The target is the bacterial large ribosomal subunit protein uL13.

Target sequence: MKSYMAKPNEVERKWYVVDAEGKTLGRLSSEIATILRGKNKPEFTPHVDTGDFVIVVNAEKVALTGKKLDQSFYTYHTGHPGGLRQVSFRRLLAEKPESLVYNAVKGMLPKTRLGRQMLTKLKVYAGPNHKHEAQQPEALELL

Starting minibinder sequence: NEEIAEFFQKVEEDEDYQALFFELLALMVAGDERKYYQAMREYGLSDAQIEFFGEMWEDFNNQ

Structure prediction before any mutation:
């Protein structure tokens, strides 16, 4: 028997801030999902959301892989003569970096009501600043 | 979902998965929905993986 049986209205939640700069999307998202699910906490209970809040800053600086070339341009062929196209990842990162991080984390959470609740605790910001100073979030270094 | 985590792990490890991932992102930015889904089917992604990329498409292109 666990020492504690977590109840929804008794769960204390912390706020963490995570810097996305230099982290790969998959690794960053996997570790965020662990925190949102509360699996890192001793009071973890499968049917109760025991997770913490996670603030992501600098989402525009996330890496897609460990290879730097991947963040600049991708070239593909349309299948038509002279149909070589070049697509800038700068556009993706400049316009919707929050969406990229958000969806990657969402994909790693359960597709249940509880998983949707966990996702509401994720706050993603493209740049270095966020709006949650009142919550006194703790900086979290992901390896 | 384990299948999504596995996909991203493979992107780090396997040049073919990496190339597919970048192709899908490029097609998403270009707005080429037919080629986007065609690439996933031709590569043989699982239903869960296709659903994930479909949700990403909708969020990027229909918002």
């Amino acid at each position: 028997m666990k020492s504690y049986m977590a109840k929804p209205n008794e769960v204390e939640r912390k706020w963490y801030v995570v810097d996305a700069e230099g982290k790969t999307l998959g690794r960053l998202s996997s570790e965020i999902a662990t925190i949102l699910r509360g699996k890192n906490k001793p009071e973890f209970t499968p049917h109760v959301d025991t997770g913490d809040f996670v603030i992501v800053v600098n989402a525009e600086k996330v890496a897609l892989t460990g290879k730097k070339l991947d963040q600049s341009f991708y070239t593909y062929h349309t299948g038509h003569p002279g149909g070589l196209r070049q697509v800038s990842f700068r556009r993706l990162l400049a316009e919707k970096p929050e969406s990229l991080v958000y969806n990657a984390v969402k994909g790693m959470l359960p597709k249940t009501r509880l998983g949707r609740q966990m996702l509401t605790k994720l706050k993603v910001y493209a740049g270095p600043n966020h709006k949650h100073e009142a919550q006194q979030p703790e900086a979290l270094e992901l390896l | 979902n384990e299948e999504i985590a596995e996909f991203f792990q493979k992107v780090e490890e396997d040049e073919d998965y990496q190339a597919l991932f970048f192709e899908l992102l490029a097609l998403m930015v270009a707005g080429d929905e037919r080629k986007y889904y065609q690439a996933m089917r031709e590569y043989g992604l699982s239903d869960a993986q296709i659903e994930f990329f479909g949700e990403m498409w909708e969020d990027f292109n229909n918002q």

All structures and binding outcomes described here are computed from models of the complex, not measured.

Introducing E to A at position 23 and M to F at position 28 into the binder greatly decreases its predicted affinity. Both sites lie in the binder's second helix, where E23 rests against Y74 on a target strand and M28 has no lasting contact. The variant cannot be placed reliably on the target. Alanine may give up useful cover of the tyrosine, or the rigid phenyl ring may be hard to accommodate. The starting design remains the parent, the sequence on which the next substitutions are made.

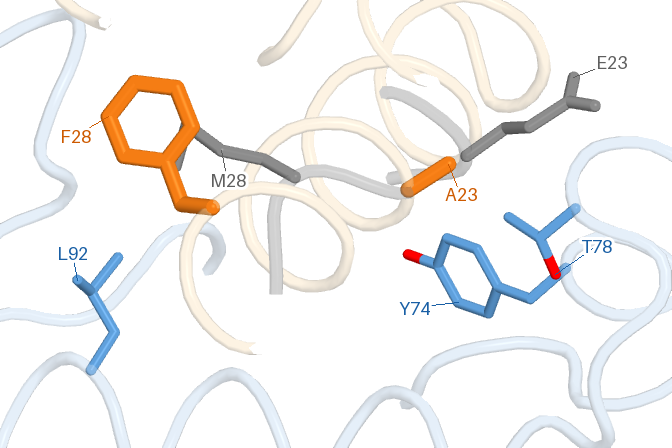
E to A at position 23 and M to F at position 28 near target Y74, T78 and L92, with old side chains in gray, new ones in orange and target residues in blue. Throughout, dashed lines are the polar contacts of just the one model drawn; some don't hold up in repeat predictions, and the text doesn't count them.

The binder bearing N to P at position 1 and A to L at position 30 is predicted to engage the target more tightly than the parent does. At the binder's N terminus, a backbone hydrogen bond to target M108 gives way to nonpolar contact between the proline ring and the same methionine. In the second helix, leucine keeps alanine's contact with target Y76 and offers the ring more hydrocarbon surface. Binder E12 also gains a salt bridge to target R27. Either substitution could account for the improvement, and both pass into the new parent.

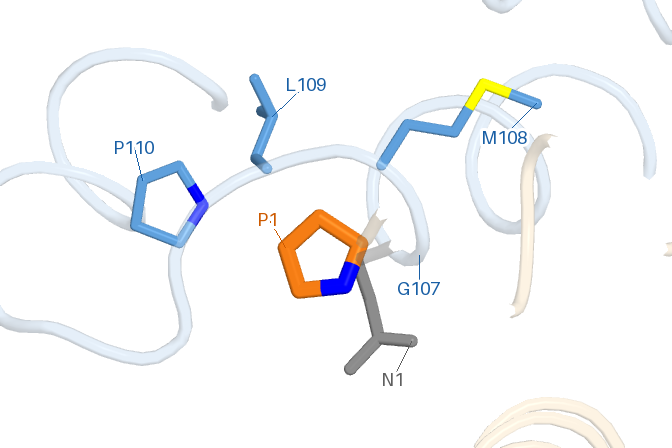
N to P at position 1 beside target G107, M108, L109 and P110.

The modeled effect of I to M at position 4, A to S at position 5 and E to R at position 55 is strongly negative. In the parent, I4 and A5 of the first helix lie against target G107 and M108, while E55 of the fourth helix pairs with target K111. No dependable complex emerges for the variant. Arginine would face a lysine of like charge, a plausible cause, although the changes to the nonpolar contacts may contribute. The parent is kept.

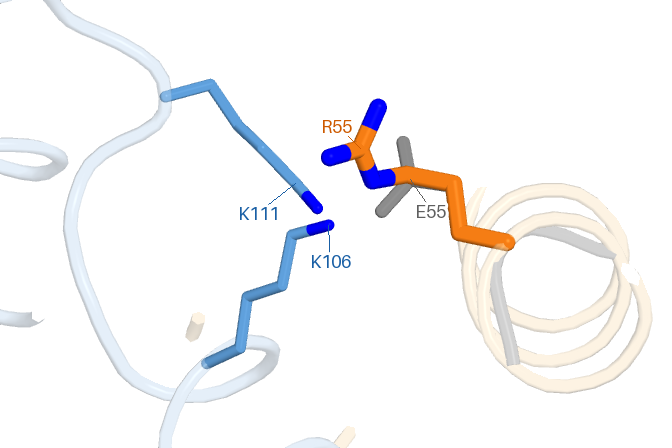
E to R at position 55, overlaid on the parent's pose, near target K106 and K111.

Introducing P to M at position 1, F to I at position 8 and E to V at position 23 sharply lowers predicted affinity. The parent's F8 spreads across target L25, G26, A104 and M108, where the small glycine and alanine leave room for a flat ring. Shorter, branched isoleucine may fill that space poorly. The contacts of P1 with target M108 and E23 with target Y74 are also at stake, and with the variant's placement uncertain, the causes cannot be separated. None of the three is retained.

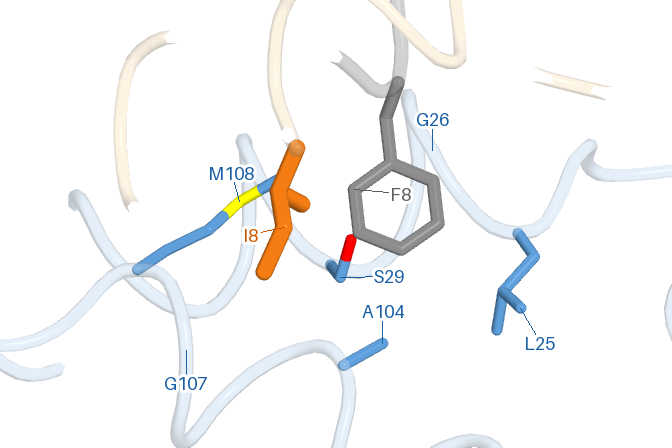
F to I at position 8 among target L25, G26, A104 and M108.

The binder bearing E to R at position 12 and E to K at position 15 is expected to engage the target less tightly than the parent does. Binder E12 hydrogen-bonds to target T24 and pairs with R27, whereas arginine only grazes them. At position 15, a faint contact with target K67 disappears. Binder A5 also leaves target M108, although F22 gains contact with target Y74 and L92. Placing positive charges beside an already basic surface probably explains the decline, and both glutamates stay.

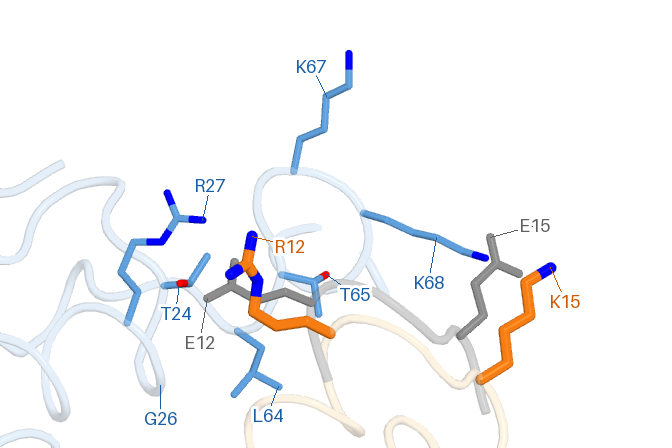
E to R at position 12 and E to K at position 15 near target T24, R27, T65 and K67.

The predicted effect of A to V at position 5, D to H at position 59 and F to I at position 60 is markedly negative. In the parent, A5 touches target M108, D59 hydrogen-bonds to S99 and N103 on a target helix, and F60 meets target K96 through both nonpolar contact and a backbone hydrogen bond. The variant finds no well-defined binding position. A bulky imidazole may be unable to reproduce the aspartate's hydrogen bonds, but this design alone cannot single it out. The parent stands.

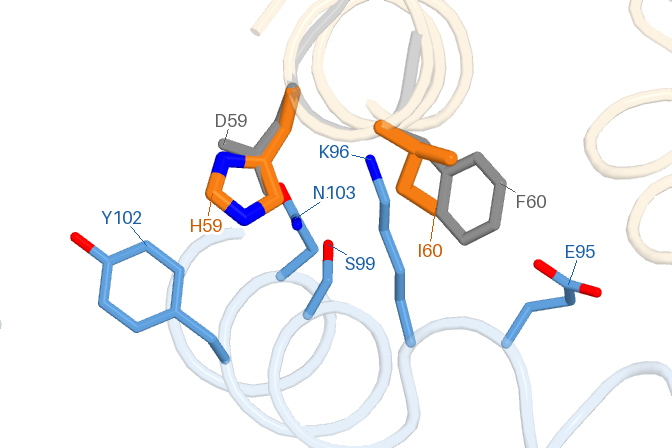
F to I at position 60 and D to H at position 59, overlaid on the parent's pose, near target K96, S99 and N103.

Introducing P to N at position 1 and F to L at position 21 causes a large drop in predicted affinity. The first substitution restores the starting residue beside target M108. The second removes a ring that spans target L25 and L64. The modeled complex becomes unreliable, and since the starting design accommodates N1, suspicion falls mainly on position 21, where leucine may be too short to reach both partners. P1 and F21 remain.

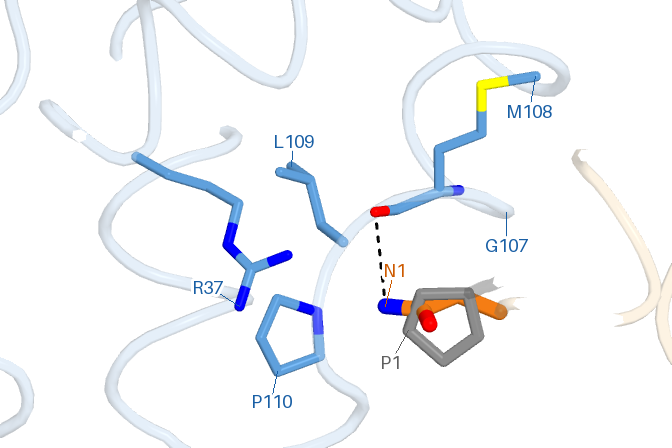
P to N at position 1 near target G107, M108 and P110.

The binder bearing F to W at position 8 and A to M at position 26 is modeled to engage the target far less tightly than the parent does. Both substitutions enlarge residues already in contact: F8 in its hollow by target G26 and A104, and A26 against target Y74 and L92. Crowding at either site could explain why no clear binding arrangement is found. Both substitutions are dropped.

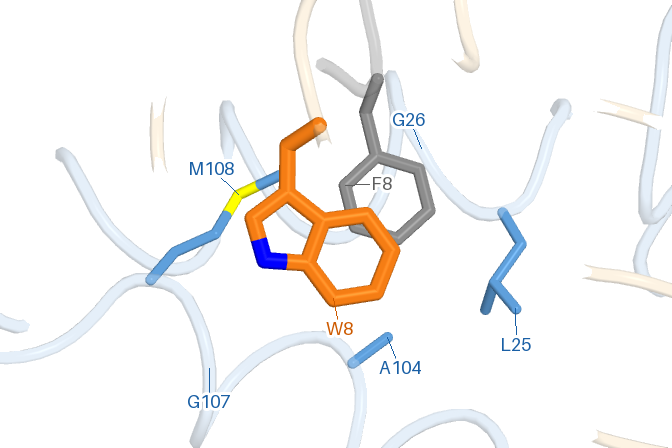
F to W at position 8 among target L25, G26, A104 and M108.

The computed effect of F to Y at position 8, L to D at position 25 and L to A at position 30 is heavily negative. Tyrosine brings a hydroxyl to the largely nonpolar site of F8, aspartate puts a charge where binder L25 meets target F89, and alanine shrinks the side chain facing target Y76. The variant's position on the target is unresolved. Burying a carboxylate without a partner is costly, which makes the aspartate a likely contributor. The parent is unchanged.

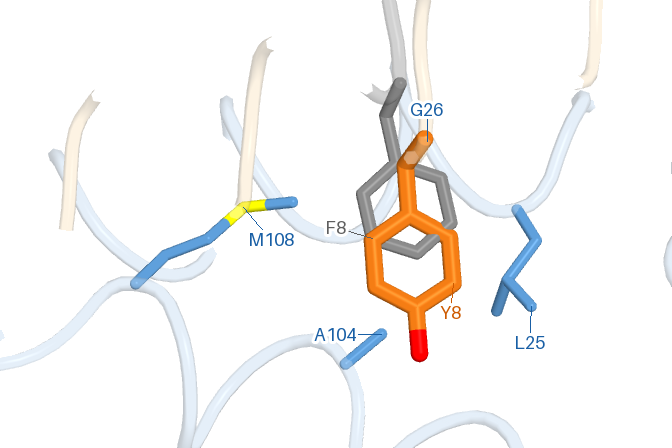
F to Y at position 8 beside target L25, G26, A104 and M108.

Introducing F to L at position 22 into the binder increases its predicted affinity. In the middle of the second helix, phenylalanine contacts target L64, S72 and F89. Leucine keeps the two hydrophobic partners and lets go of the serine. Because this substitution comes alone, the gain belongs to it, though no new contact explains it. The smaller, more adaptable side chain may simply sit more comfortably between L64 and F89. L22 is carried forward.

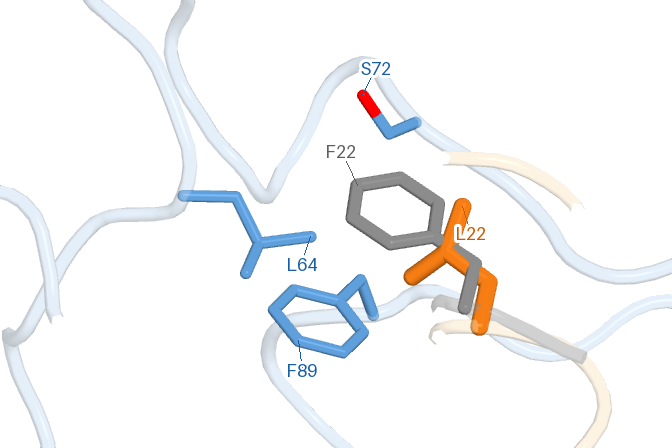
F to L at position 22 beside target L64, S72 and F89.

The binder bearing A to V at position 5, V to A at position 29 and F to I at position 60 is predicted to engage the target more tightly than the parent does. V5 stays on target M108, and position 29 shifts from target L92 and E95 to S88. I60 preserves the contacts with target K96 and S99, including the backbone hydrogen bond, and exchanges L100 for L92. Elsewhere, binder V11 and L22 reach target T65, and Q18 reaches K67. In return, binder A26 leaves target L92, M56 leaves L100, and D59 loses its bond to S99.

This redistribution suggests that the binder settles a little differently as a whole, and all three substitutions enter the parent. V5 and I60 previously accompanied a large predicted loss, so H59 now looks the likelier cause of that result, although the surrounding sequence also differs.

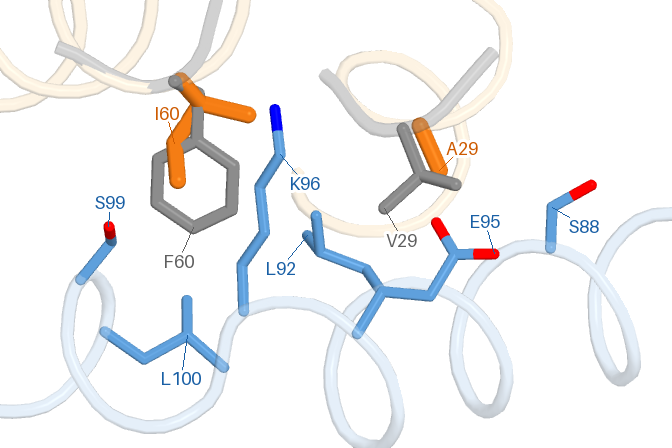
F to I at position 60 and V to A at position 29 near target S88, L92, K96 and S99.

The predicted effect of V to S at position 11 and I to Q at position 60 is strongly negative. Serine scarcely reaches target T65, against which valine rests. Glutamine still touches target K96 but loses L92, S99 and the backbone hydrogen bond. Both substitutions exchange a branched hydrocarbon for a polar group, and the thinner contact at these sites probably underlies the loss. V11 and I60 are kept.

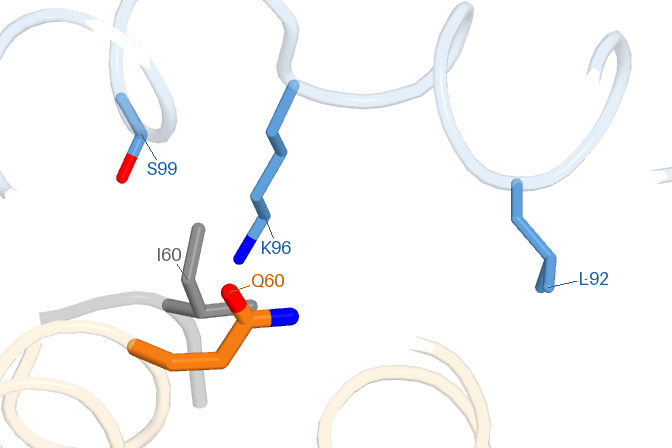
I to Q at position 60 beside target L92, K96 and S99.

Introducing I to E at position 4 and V to H at position 11 greatly reduces predicted affinity. Binder I4 lies over target G107, which has no side chain to complement a charge, and histidine is larger and more polar than the valine against target T65. The variant has no trustworthy docked structure. Both positions may need aliphatic side chains, though neither is tested alone, and the parent stays as it is.

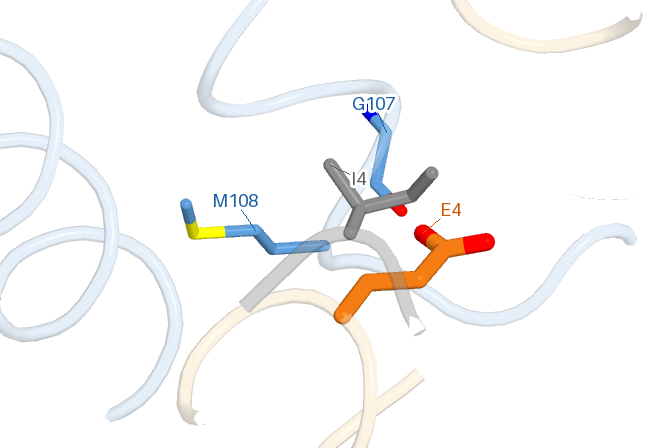
I to E at position 4, overlaid on the parent's pose, beside target G107 and M108.

The binder bearing F to R at position 8 and F to Y at position 52 is expected to engage the target much less tightly than the parent does. Here F8 covers target G26 and M108, while F52 of the fourth helix lies along target N103, A104 and G107. The model cannot settle on a complex for the variant. A guanidinium or an added hydroxyl would have to shed water to enter these close-fitting sites, perhaps with no partner in return. Both phenylalanines remain.

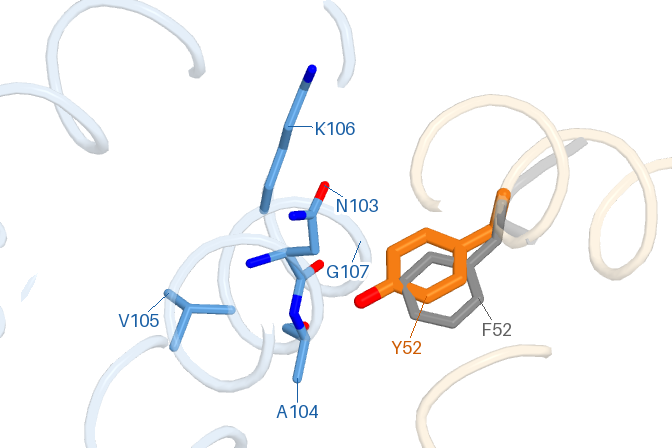
F to Y at position 52, overlaid on the parent's pose, near target N103, A104 and G107.

The modeled effect of P to M at position 1, E to R at position 15 and L to N at position 25 is severely negative. In the parent, P1 touches target M108 and L109, E15 is peripheral, and binder L25 sits against target L64 and L92. The variant's binding mode is uncertain. Asparagine, like aspartate before it, would put a polar group into a hydrophobic patch, though the other substitutions may share responsibility. The parent is retained.

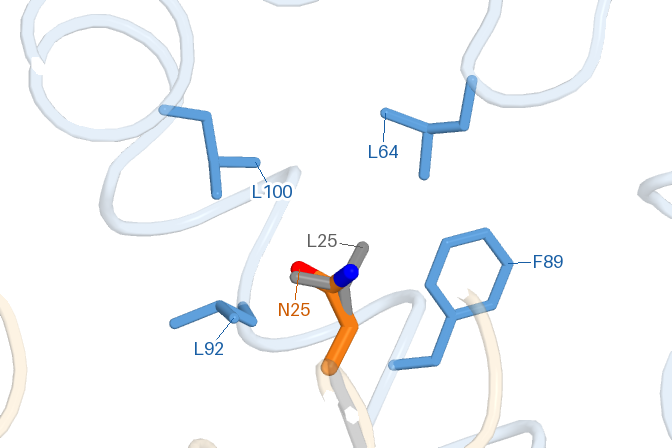
L to N at position 25, overlaid on the parent's pose, among target L64, F89, L92 and L100.

Introducing E to D at position 55 and D to S at position 59 increases predicted affinity. Both shorten side chains on the fourth helix while preserving a polar interaction: D55 still pairs with target K111, and S59 still hydrogen-bonds to target N103, though with less surface contact. Binder F52 leaves N103, while A29 gains target R91 and L92, and L30 gains Y74. Shorter side chains may let the binder seat more closely along its second helix. The pair is carried forward, with the credit undivided.

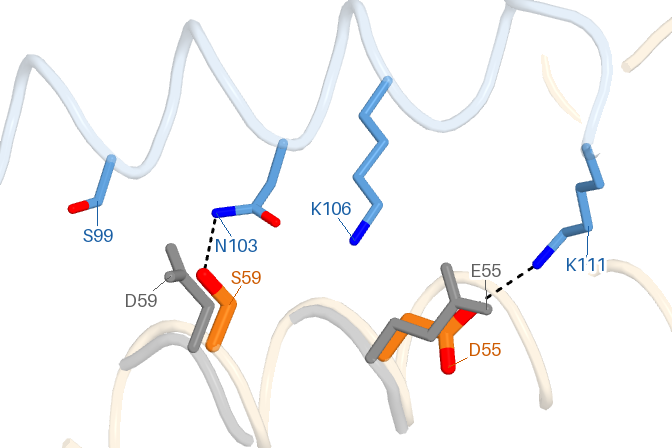
E to D at position 55 and D to S at position 59 near target S99, N103 and K111.

The binder bearing E to D at position 23 and K to M at position 35 is predicted to engage the target far less tightly than the parent does. Aspartate forms a salt bridge with target R85 but gives up glutamate's contact with Y74. In the third helix, methionine only brushes target H77 and T78, where lysine had no stable contact. Binder M28 loses target L92, A29 trades R91 for S88, and L30 trades Y76 for L84. The new ion pair apparently does not make up for the disturbed fit of the second helix, and neither substitution is kept.

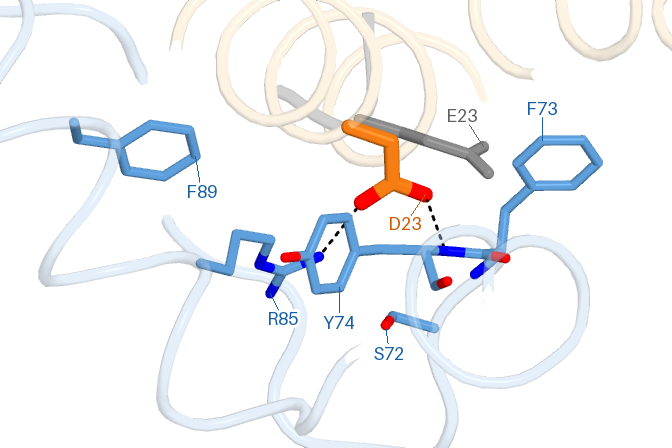
E to D at position 23 near target Y74, R85 and F89.

The best design overall carries P1, V5, L22, A29, L30, D55, S59 and I60. Its modeled interface is well defined, and it is predicted to bind far better than the starting design.

Final sequence: PEEIVEFFQKVEEDEDYQALFLELLALMALGDERKYYQAMREYGLSDAQIEFFGDMWESINNQ

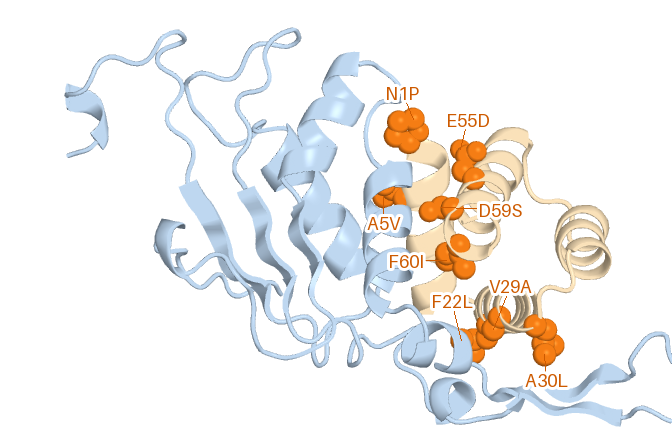
The final complex, with the target in pale blue, the binder in pale orange and side chains that differ from the start as orange spheres.

The predictions favor a binder that covers two largely nonpolar regions of uL13. Around target G26, A104, G107 and M108, they favor phenylalanine at binder positions 8 and 52, supported by P1, I4 and V5. Across target L64, T65, Y74, Y76, F89 and L92, they favor F21, leucines at 22, 25 and 30, alanines at 26 and 29, and aliphatic residues at 11 and 60. More bulk is not always better, since leucine outperforms phenylalanine at position 22.

Around these regions, the favored polar residues are E12 for target T24 and R27, an acidic residue at 55 for K111, and a small hydrogen-bonding residue at 59 for N103. Glutamate at 23, whose long side chain lies against target Y74, also appears worth keeping. The models argue against positive charges facing the target's basic residues, polar groups in the nonpolar patches and any of the tested replacements for F8. Because most substitutions come in combinations, these preferences are firmer as a pattern than at any single position.